Researcher: The target is protein TusB from Enterobacterales: MLHLLIHSPFKCDFNALLRMLAGGDDVLLLQDGVLAALVESHSLNCLLEKDISLHVLREDVVARGLSAQISPKAGMVSYTDFVALTVKHPKQMTW

The starting nanobody, numbered sequentially along its chain, is: DVQLQASGGGSVQAGGSLRLSCVASQNLPITANMGWYRQVPGSQRERVALIQIGATRYAGSVEGRFTISRDNAKNSIYLQMNNLKPEDSAVYYCRARYYSDYWGQGTQVTVSS

Predicted complex (target, then binder):
Amino acid sequence: MLHLLIHSPFKCDFNALLRMLAGGDDVLLLQDGVLAALVESHSLNCLLEKDISLHVLREDVVARGLSAQISPKAGMVSYTDFVALTVKHPKQMTW
Amino acid sequence: DVQLQASGGGSVQAGGSLRLSCVASQNLPITANMGWYRQVPGSQRERVALIQIGATRYAGSVEGRFTISRDNAKNSIYLQMNNLKPEDSAVYYCRARYYSDYWGQGTQVTVSS
């Protein structure tokens, strides 16, 4: 399954997201959701403990001036990569 | 259906190096998450290295010693293993995850002290 986080992990039910993650899911951070990939943050550490692949949309990071603060453990992806992830996963959930 | 063929294992002295290869029977998209796992008899498989779009991740026990890479032109991933230790001895399996979960048959790595 593809999980799209569009809200700040501080302003949504982030624990519900963590409970729904299954091994092999892809997580893509968009809009304010990019805050979950900040270096050494609690939300990042929680995500990295899961058997999932973590992605962050480059455009939304740049728009917020966060490029230097995003962990290199989160894969920076283009809009084209985002589209390819939606093709990979017929089921998607937005948070 | 995709088949993965792992190779490059063998016996080496502690401190030595090996390079593992995994070839897929067909092209996998860049969105296919790929990795290396290892297993000692009687234990569960453990994740060693993962490669995804824009990132690599390693188990703490191998970070700084192992490097995962991917060559899409050759449908292959690699694991460069440096400064090998006896505790690295295991069967190493490659994995690809896209629509389905694909595993290679494994290649044995044996590190003697």
């Amino acid at each position: 399954m593809l999980h799209l986080l569009i809200h700040s992990p501080f302003k949504c039910d982030f624990n519900a997201l963590l409970r729904m993650l299954a091994g092999g899911d892809d997580v893509l951070l968009l809009q304010d959701g990019v805050l979950a990939a900040l270096v050494e943050s609690h939300s990042l550490n929680c995500l990295l403990e899961k058997d999932i692949s973590l992605h962050v949309l480059r455009e939304d990071v740049v728009a917020r001036g966060l490029s230097a603060q995003i962990s290199p453990k989160a894969g920076m992806v283009s809009y084209t990569d985002f589209v390819a992830l939606t093709v990979k996963h017929p089921k998607q959930m937005t948070w | 259906d995709v088949q993965l063929q792992a190779s490059g294992g063998g016996s080496v002295q502690a401190g030595g190096s090996l390079r593992l290869s995994c070839v897929a029977s067909q092209n996998l998209p860049i969105t296919a998450n790929m990795g290396w796992y290892r297993q000692v008899p009687g234990s569960q498989r453990e994740r060693v290295a993962l490669i995804q779009i824009g990132a690599t991740r390693y188990a703490g026990s191998v970070e700084g010693r192992f490097t995962i890479s991917r060559d899409n032109a050759k449908n292959s991933i690699y694991l460069q293993m440096n400064n090998l230790k006896p505790e690295d001895s295991a069967v190493y399996y490659c994995r690809a995850r896209y629509y389905s979960d694909y595993w290679g048959q494994g290649t044995q790595v044996t590190v003697s002290s």

Modeller: All structures and binding effects here are computed, not measured.

Researcher: Is swapping the binder's Ile30 to Tyr and Thr31 to Ile a downgrade?

Modeller: No, a large predicted upgrade, and this becomes the running best. In CDR1, Ile30 had no steady contact, whereas Tyr30 hydrogen-bonds to the target's Asp81 and packs against Ala84. Ile31 keeps threonine's contacts with the target's Ala84, Leu85 and Lys88 backbone-bond site, and adds packing on Lys88. Either swap could help, since this helix offers both polar and greasy surface.

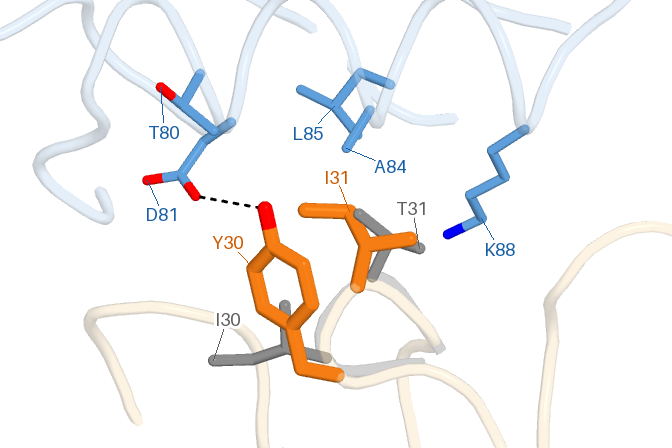
Ile30 to Tyr and Thr31 to Ile beside target Asp81, Ala84, Leu85 and Lys88, with old side chains gray, new ones orange and target residues blue. These views use one predicted model apiece and draw its polar contacts as dashes; the text counts only contacts that most of the models share.

Researcher: With Gly54 to Ser and Arg95 to His, does binding match, exceed or fall short of the running best?

Modeller: It falls far short in the prediction. Ser54 gains a hydrogen bond to the target's Met76 backbone, but CDR3 loses Arg95's salt bridge to the target's Asp51. Histidine, shorter and mostly neutral, is probably a poor substitute.

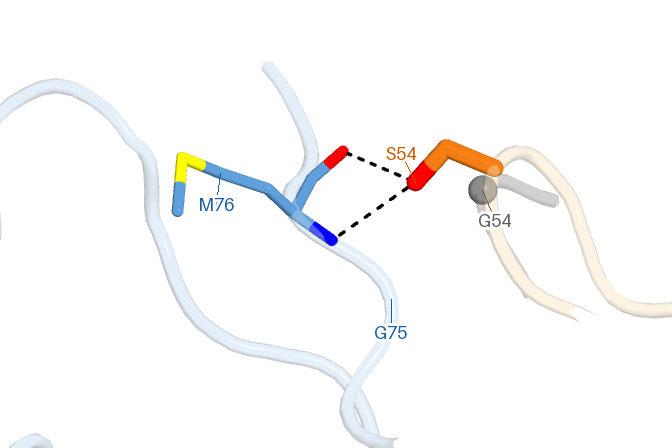
Gly54 to Ser beside target Gly75 and Met76.

Researcher: How do Asn33 to Glu and Ile53 to Leu affect the bound state?

Modeller: The modelled complex is greatly destabilised, with no reliable pose. Asn33 hydrogen-bonded to the target's Asp26 and Ser53, while Ile53 packed against its Val77 and Asp81. Glutamate might repel Asp26, though that remains a guess.

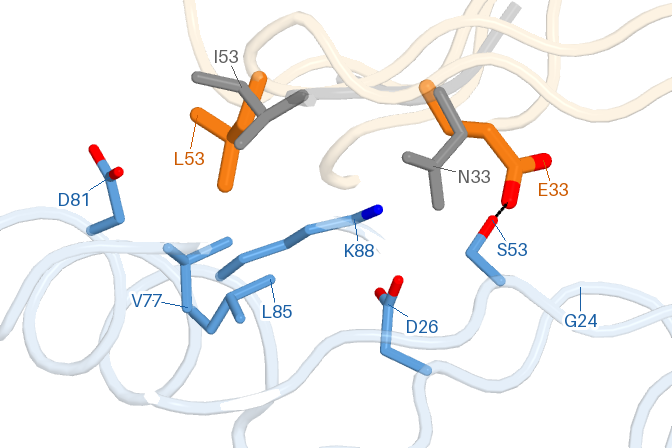
Asn33 to Glu and Ile53 to Leu near target Asp26, Ser53, Val77 and Asp81.

Researcher: With Ala55 to Val and Tyr98 to His, does the binder hold on differently?

Modeller: Yes, its predicted hold weakens. Val55 packs against the target's Lys73 and Gly75, which alanine only grazed. His98 still meets the target's Lys88, though the binder's Tyr99 shifts from there to Pro90. These contacts don't clearly explain the loss.

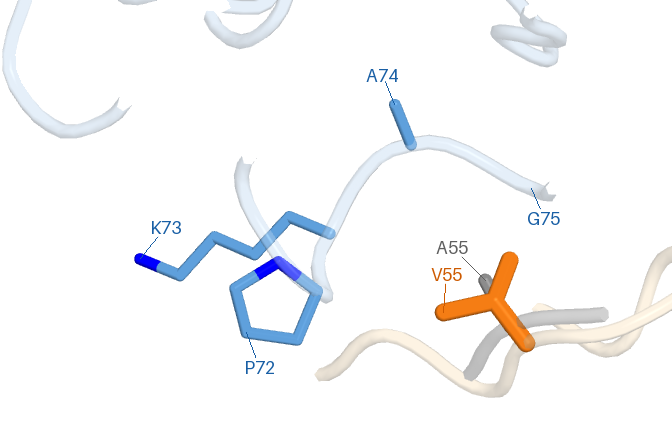
Ala55 to Val beside target Lys73 and Gly75.

Researcher: Do Tyr30 to Lys and Tyr98 to Leu improve binding?

Modeller: No, the predicted effect is roughly neutral, so the running best stays. Lys30 replaces tyrosine's hydrogen bond and packing with a salt bridge to the target's Asp81, while Leu98 still rests on the target's Lys88. Either kind of polar link to Asp81 seems workable.

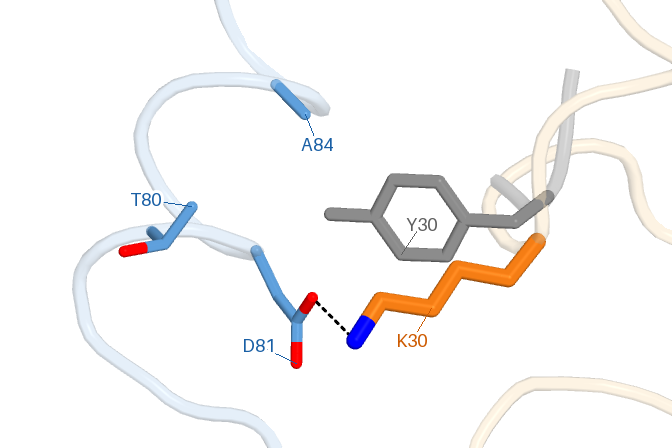
Tyr30 to Lys beside target Asp81 and Ala84.

Researcher: Do Gly54 to Glu and Tyr99 to His give better affinity?

Modeller: No, much poorer predicted affinity. His99 adds a hydrogen bond to the target's Lys88 backbone, but Glu54 finds no steady partner, and binder contacts around the target's Asp51 to Ser53 fall away. Both Gly54 replacements accompany large losses, so this CDR2 position may need glycine's smallness or flexibility.

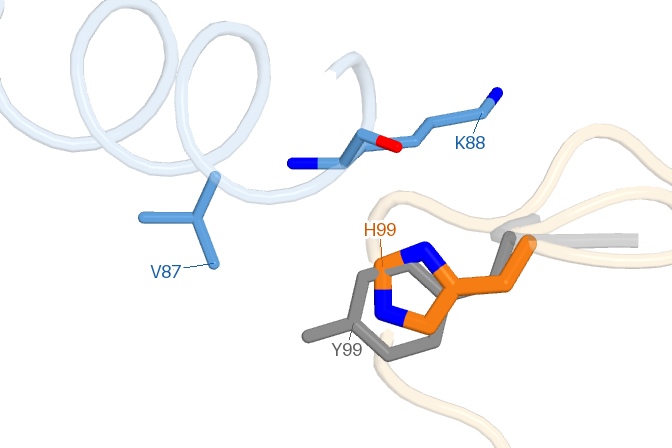
Tyr99 to His beside target Val87 and Lys88.

Researcher: Is Tyr30 to Phe with Arg57 to Lys a downgrade?

Modeller: Yes, a large predicted one. Lacking the hydroxyl, Phe30 loses its hold on the target's Asp81 and Ala84. In CDR2, Lys57 keeps arginine's packing on the target's Leu48, but neither its Lys73 contact nor its hydrogen bond to the Ile52 backbone.

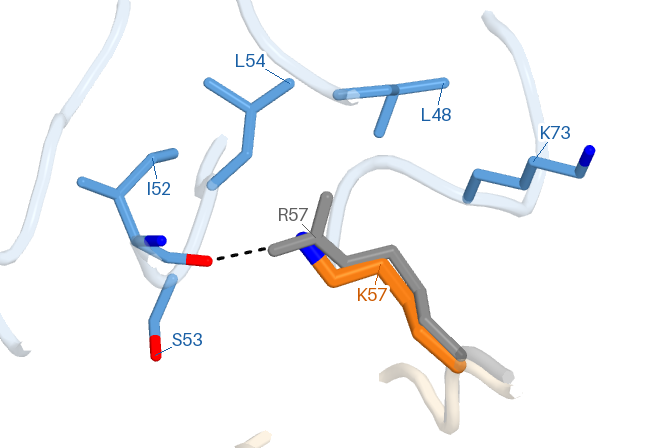
Arg57 to Lys near target Leu48, Ile52 and Lys73.

Researcher: Do Leu50 to Asn and Ile53 to Thr retain, raise or lower binding?

Modeller: They lower it sharply in the model. Asn50 loses leucine's packing on the target's Ser53. Thr53 hydrogen-bonds to the target's His55 and packs on Gly75 and Val77, but leaves Asp81, as does the binder's Tyr30. The new bond apparently cannot replace the lost packing.

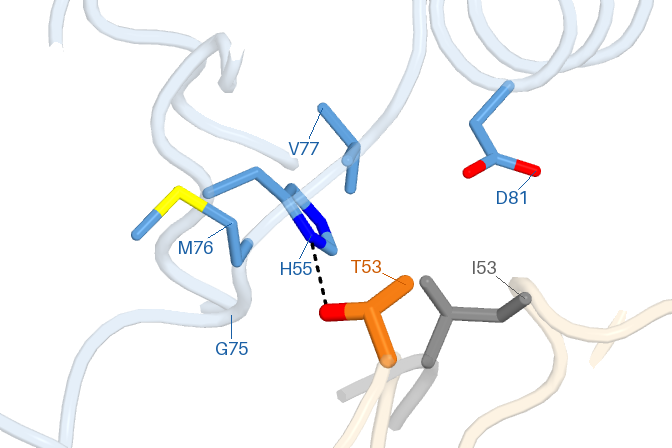
Ile53 to Thr among target His55, Gly75, Val77 and Asp81.

Researcher: What do Leu50 to Gln and Arg95 to Lys do to the bound state?

Modeller: They are predicted to destabilise it greatly. Gln50 hydrogen-bonds to the target's Ser53 and Ile52 backbone, but the binder's Arg47 loses its own bond to that backbone. Lys95 only brushes the target's Asp51, suggesting that arginine's reach and shape matter beyond its charge.

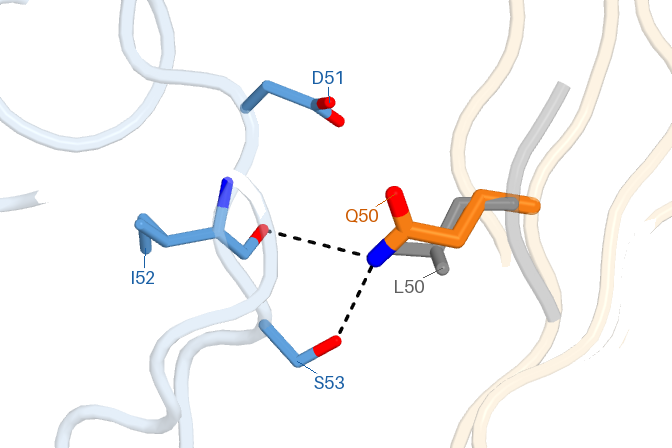
Leu50 to Gln beside target Asp51, Ile52 and Ser53.

Researcher: Does the grip change with Tyr30 to Ile and Arg97 to Tyr?

Modeller: Yes, the modelled grip loosens. Restoring Ile30 gives up the target's Asp81 and Ala84. Tyr97 still packs on the target's Gly24, but the backbone hydrogen bond to Lys88 disappears. Either loss could matter.

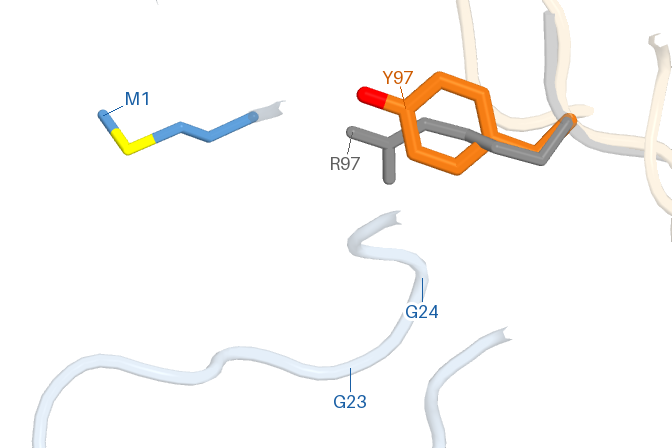
Arg97 to Tyr beside target Gly23 and Gly24.

Researcher: Do Ala32 to Val and Arg57 to Lys improve binding?

Modeller: No, predicted binding worsens. Val32, like alanine, hardly reaches the target's Lys88. This time Lys57 keeps the bond to the target's Ile52 backbone but loses packing on Leu48 and Lys73. In both pairings, lysine reproduces only part of arginine's role.

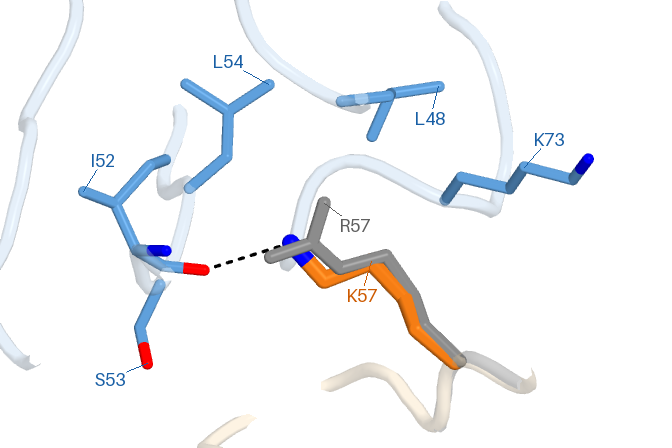
Arg57 to Lys near target Leu48, Ile52 and Lys73.

Researcher: Do Arg97 to His and Tyr99 to Trp raise affinity?

Modeller: No, predicted affinity is about equal, and neither is kept. His97 preserves arginine's contacts and adds a hydrogen bond to the target's Gly24 backbone. Trp99 packs on the target's Lys88 as tyrosine did, while the binder's Ile31 loses its backbone bond there. Position 97 seems not to require a charge.

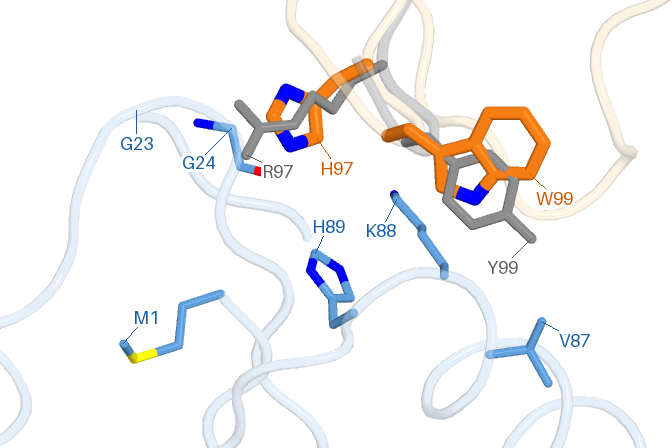
Arg97 to His and Tyr99 to Trp near target Gly24 and Lys88.

Researcher: Should Asn33 to Phe with Tyr99 to Pro count as a downgrade?

Modeller: Yes, a predicted downgrade. Phe33 trades hydrogen bonds with the target's Asp26 and Ser53 for packing on Gly24 and Ile52, possibly leaving those polar groups unsatisfied. Pro99 scarcely reaches the target's Lys88, where tyrosine packed.

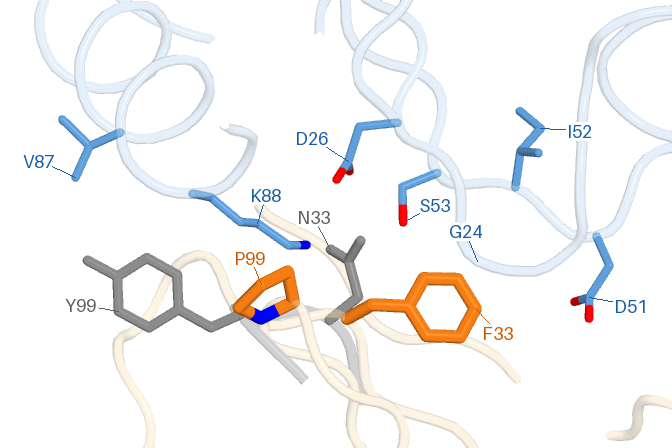
Asn33 to Phe and Tyr99 to Pro near target Asp26, Ser53 and Lys88.

Researcher: How do Tyr30 to Phe and Ile31 to Trp compare with the running best?

Modeller: They fall far short, with no dependable pose predicted. Phenylalanine cannot make tyrosine's hydrogen bond to the target's Asp81, and tryptophan may be too bulky for isoleucine's place against Ala84, Leu85 and Lys88.

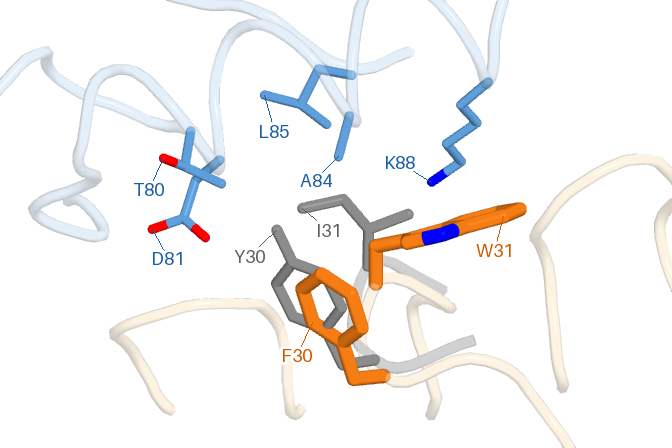
Tyr30 to Phe and Ile31 to Trp near target Asp81, Ala84, Leu85 and Lys88.

Researcher: What is the impact of Thr56 to Ile and Arg57 to Asn?

Modeller: The computed bound state is stabilised, making this the running best. Position 56 has no steady contact before or after. Asn57 gives up the target's Leu48 and Ile52, but still packs on Lys73 and now hydrogen-bonds to its backbone. A short, neutral amide plausibly suits that lysine's neighbourhood, though Ile56 could contribute indirectly.

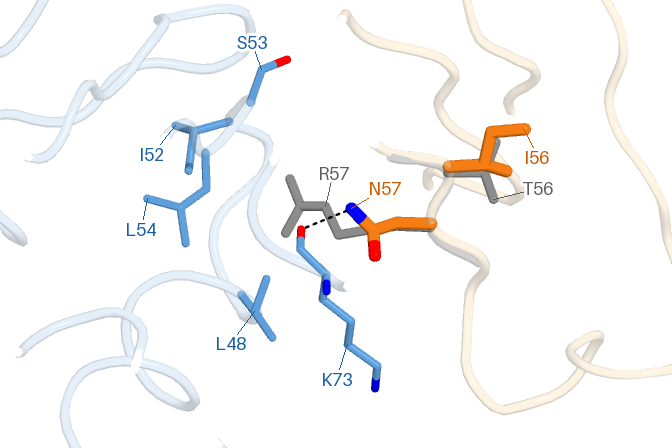
Thr56 to Ile and Arg57 to Asn near target Leu48, Ile52 and Lys73.

Researcher: With Ile31 to Phe and Arg97 to Leu, does the hold change?

Modeller: Yes, it is predicted to hold better, and both swaps join the running best. Phe31 keeps the target's Ala84 and Lys88, while Leu85 passes to the binder's Ile53. Leu97 preserves packing on the target's Gly24 and the backbone bond to Lys88. The binder's Tyr99 regains packing on Lys88 as other packing fades, so the contacts don't single out a cause.

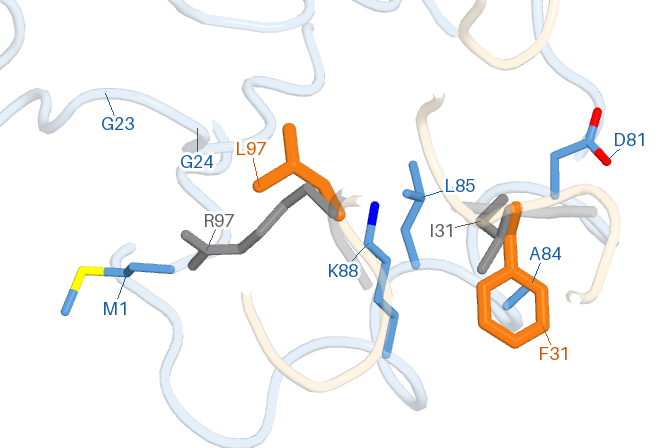
Ile31 to Phe and Arg97 to Leu near target Gly24, Ala84, Leu85 and Lys88.

Researcher: Do Tyr98 to Lys and Tyr99 to His help binding?

Modeller: No, they weaken it in the model. Lys98, like tyrosine, only skims the target's Lys88, but brings a like charge near it. His99 again bonds to that residue's backbone, yet the binder's Leu97 loses its own bond there, perhaps cancelling any gain.

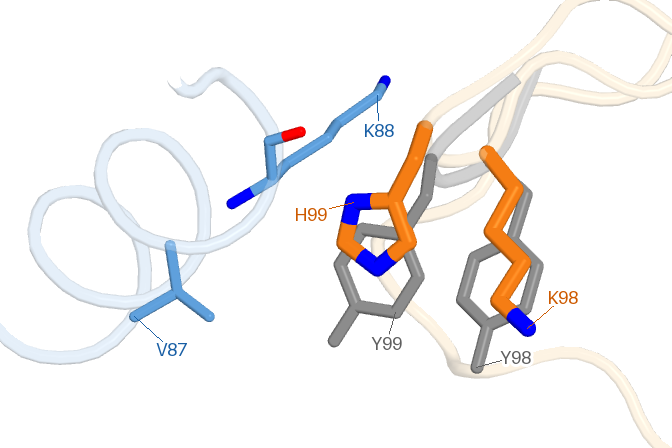
Tyr98 to Lys and Tyr99 to His beside target Val87 and Lys88.

Researcher: Do Tyr30 to Ser and Asn57 to Tyr give better affinity?

Modeller: No, poorer predicted affinity. Ser30 has a hydroxyl but is probably too short to reach the target's Asp81. Tyr57 abandons asparagine's contacts with the target's Lys73 and merely grazes Leu48.

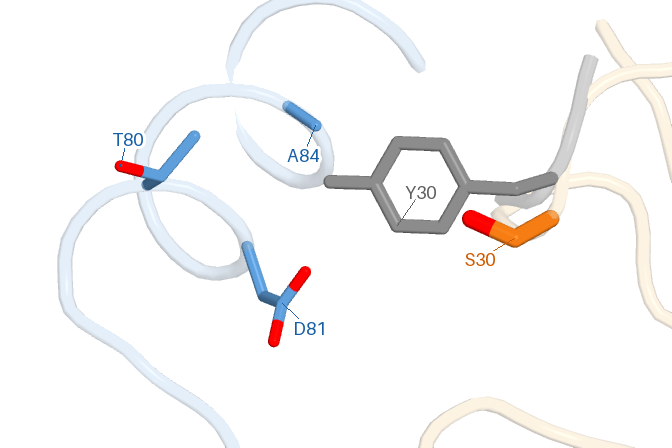
Tyr30 to Ser beside target Asp81 and Ala84.

Researcher: Is Leu50 to Glu with Asn57 to Gly a downgrade?

Modeller: Yes, a large predicted downgrade, without a trustworthy pose. Leu50 lay lightly against the target's Ile52 and Ser53, and glutamate there might repel nearby Asp51. Gly57 lacks the side chain that engaged the target's Lys73.

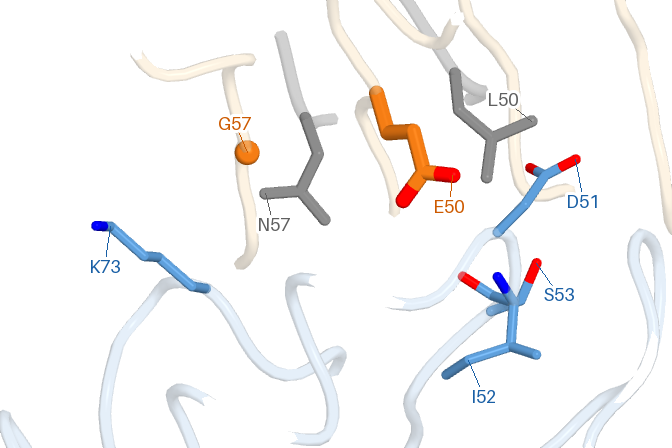
Leu50 to Glu and Asn57 to Gly near target Asp51, Ile52, Ser53 and Lys73.

Researcher: Which design comes out best overall?

Modeller: The one carrying Tyr30, Phe31, Ile56, Asn57 and Leu97. It has a confidently modelled interface and is predicted to bind far better than the start.

Its sequence is: DVQLQASGGGSVQAGGSLRLSCVASQNLPYFANMGWYRQVPGSQRERVALIQIGAINYAGSVEGRFTISRDNAKNSIYLQMNNLKPEDSAVYYCRALYYSDYWGQGTQVTVSS

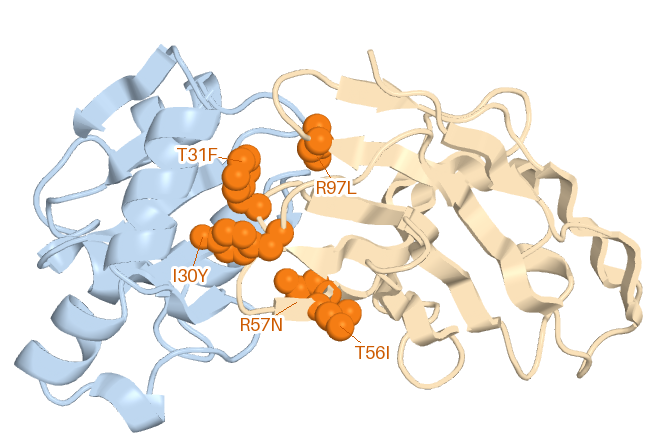
The final complex, target pale blue and binder pale orange, with side chains that differ from the start as orange spheres.

Researcher: What does this target want from a binder?

Modeller: Along the target's Asp81 to Lys88 helix, the predictions favor a long hydrogen-bond donor at binder position 30, tyrosine or lysine, and hydrophobic packing from Phe31, Ile53 and Tyr99. The backbones of binder residues 31 and 97 also bond to Lys88, with Leu97 resting on the target's Gly24.

Elsewhere, they favor matched polar partners: the binder's Arg47, Arg95 and Tyr37 around the target's Asp51, binder Asn33 against target Asp26 and Ser53, binder Gln52 along target Ser53 to His55, and binder Asn57 at target Lys73.

They disfavor polar replacements for the binder's Leu50, replacing Asn33, Gly54 or Arg95, losing position 30's link to Asp81, tryptophan at 31 and lysine at 57. Because every step pairs swaps, these individual preferences remain inferences.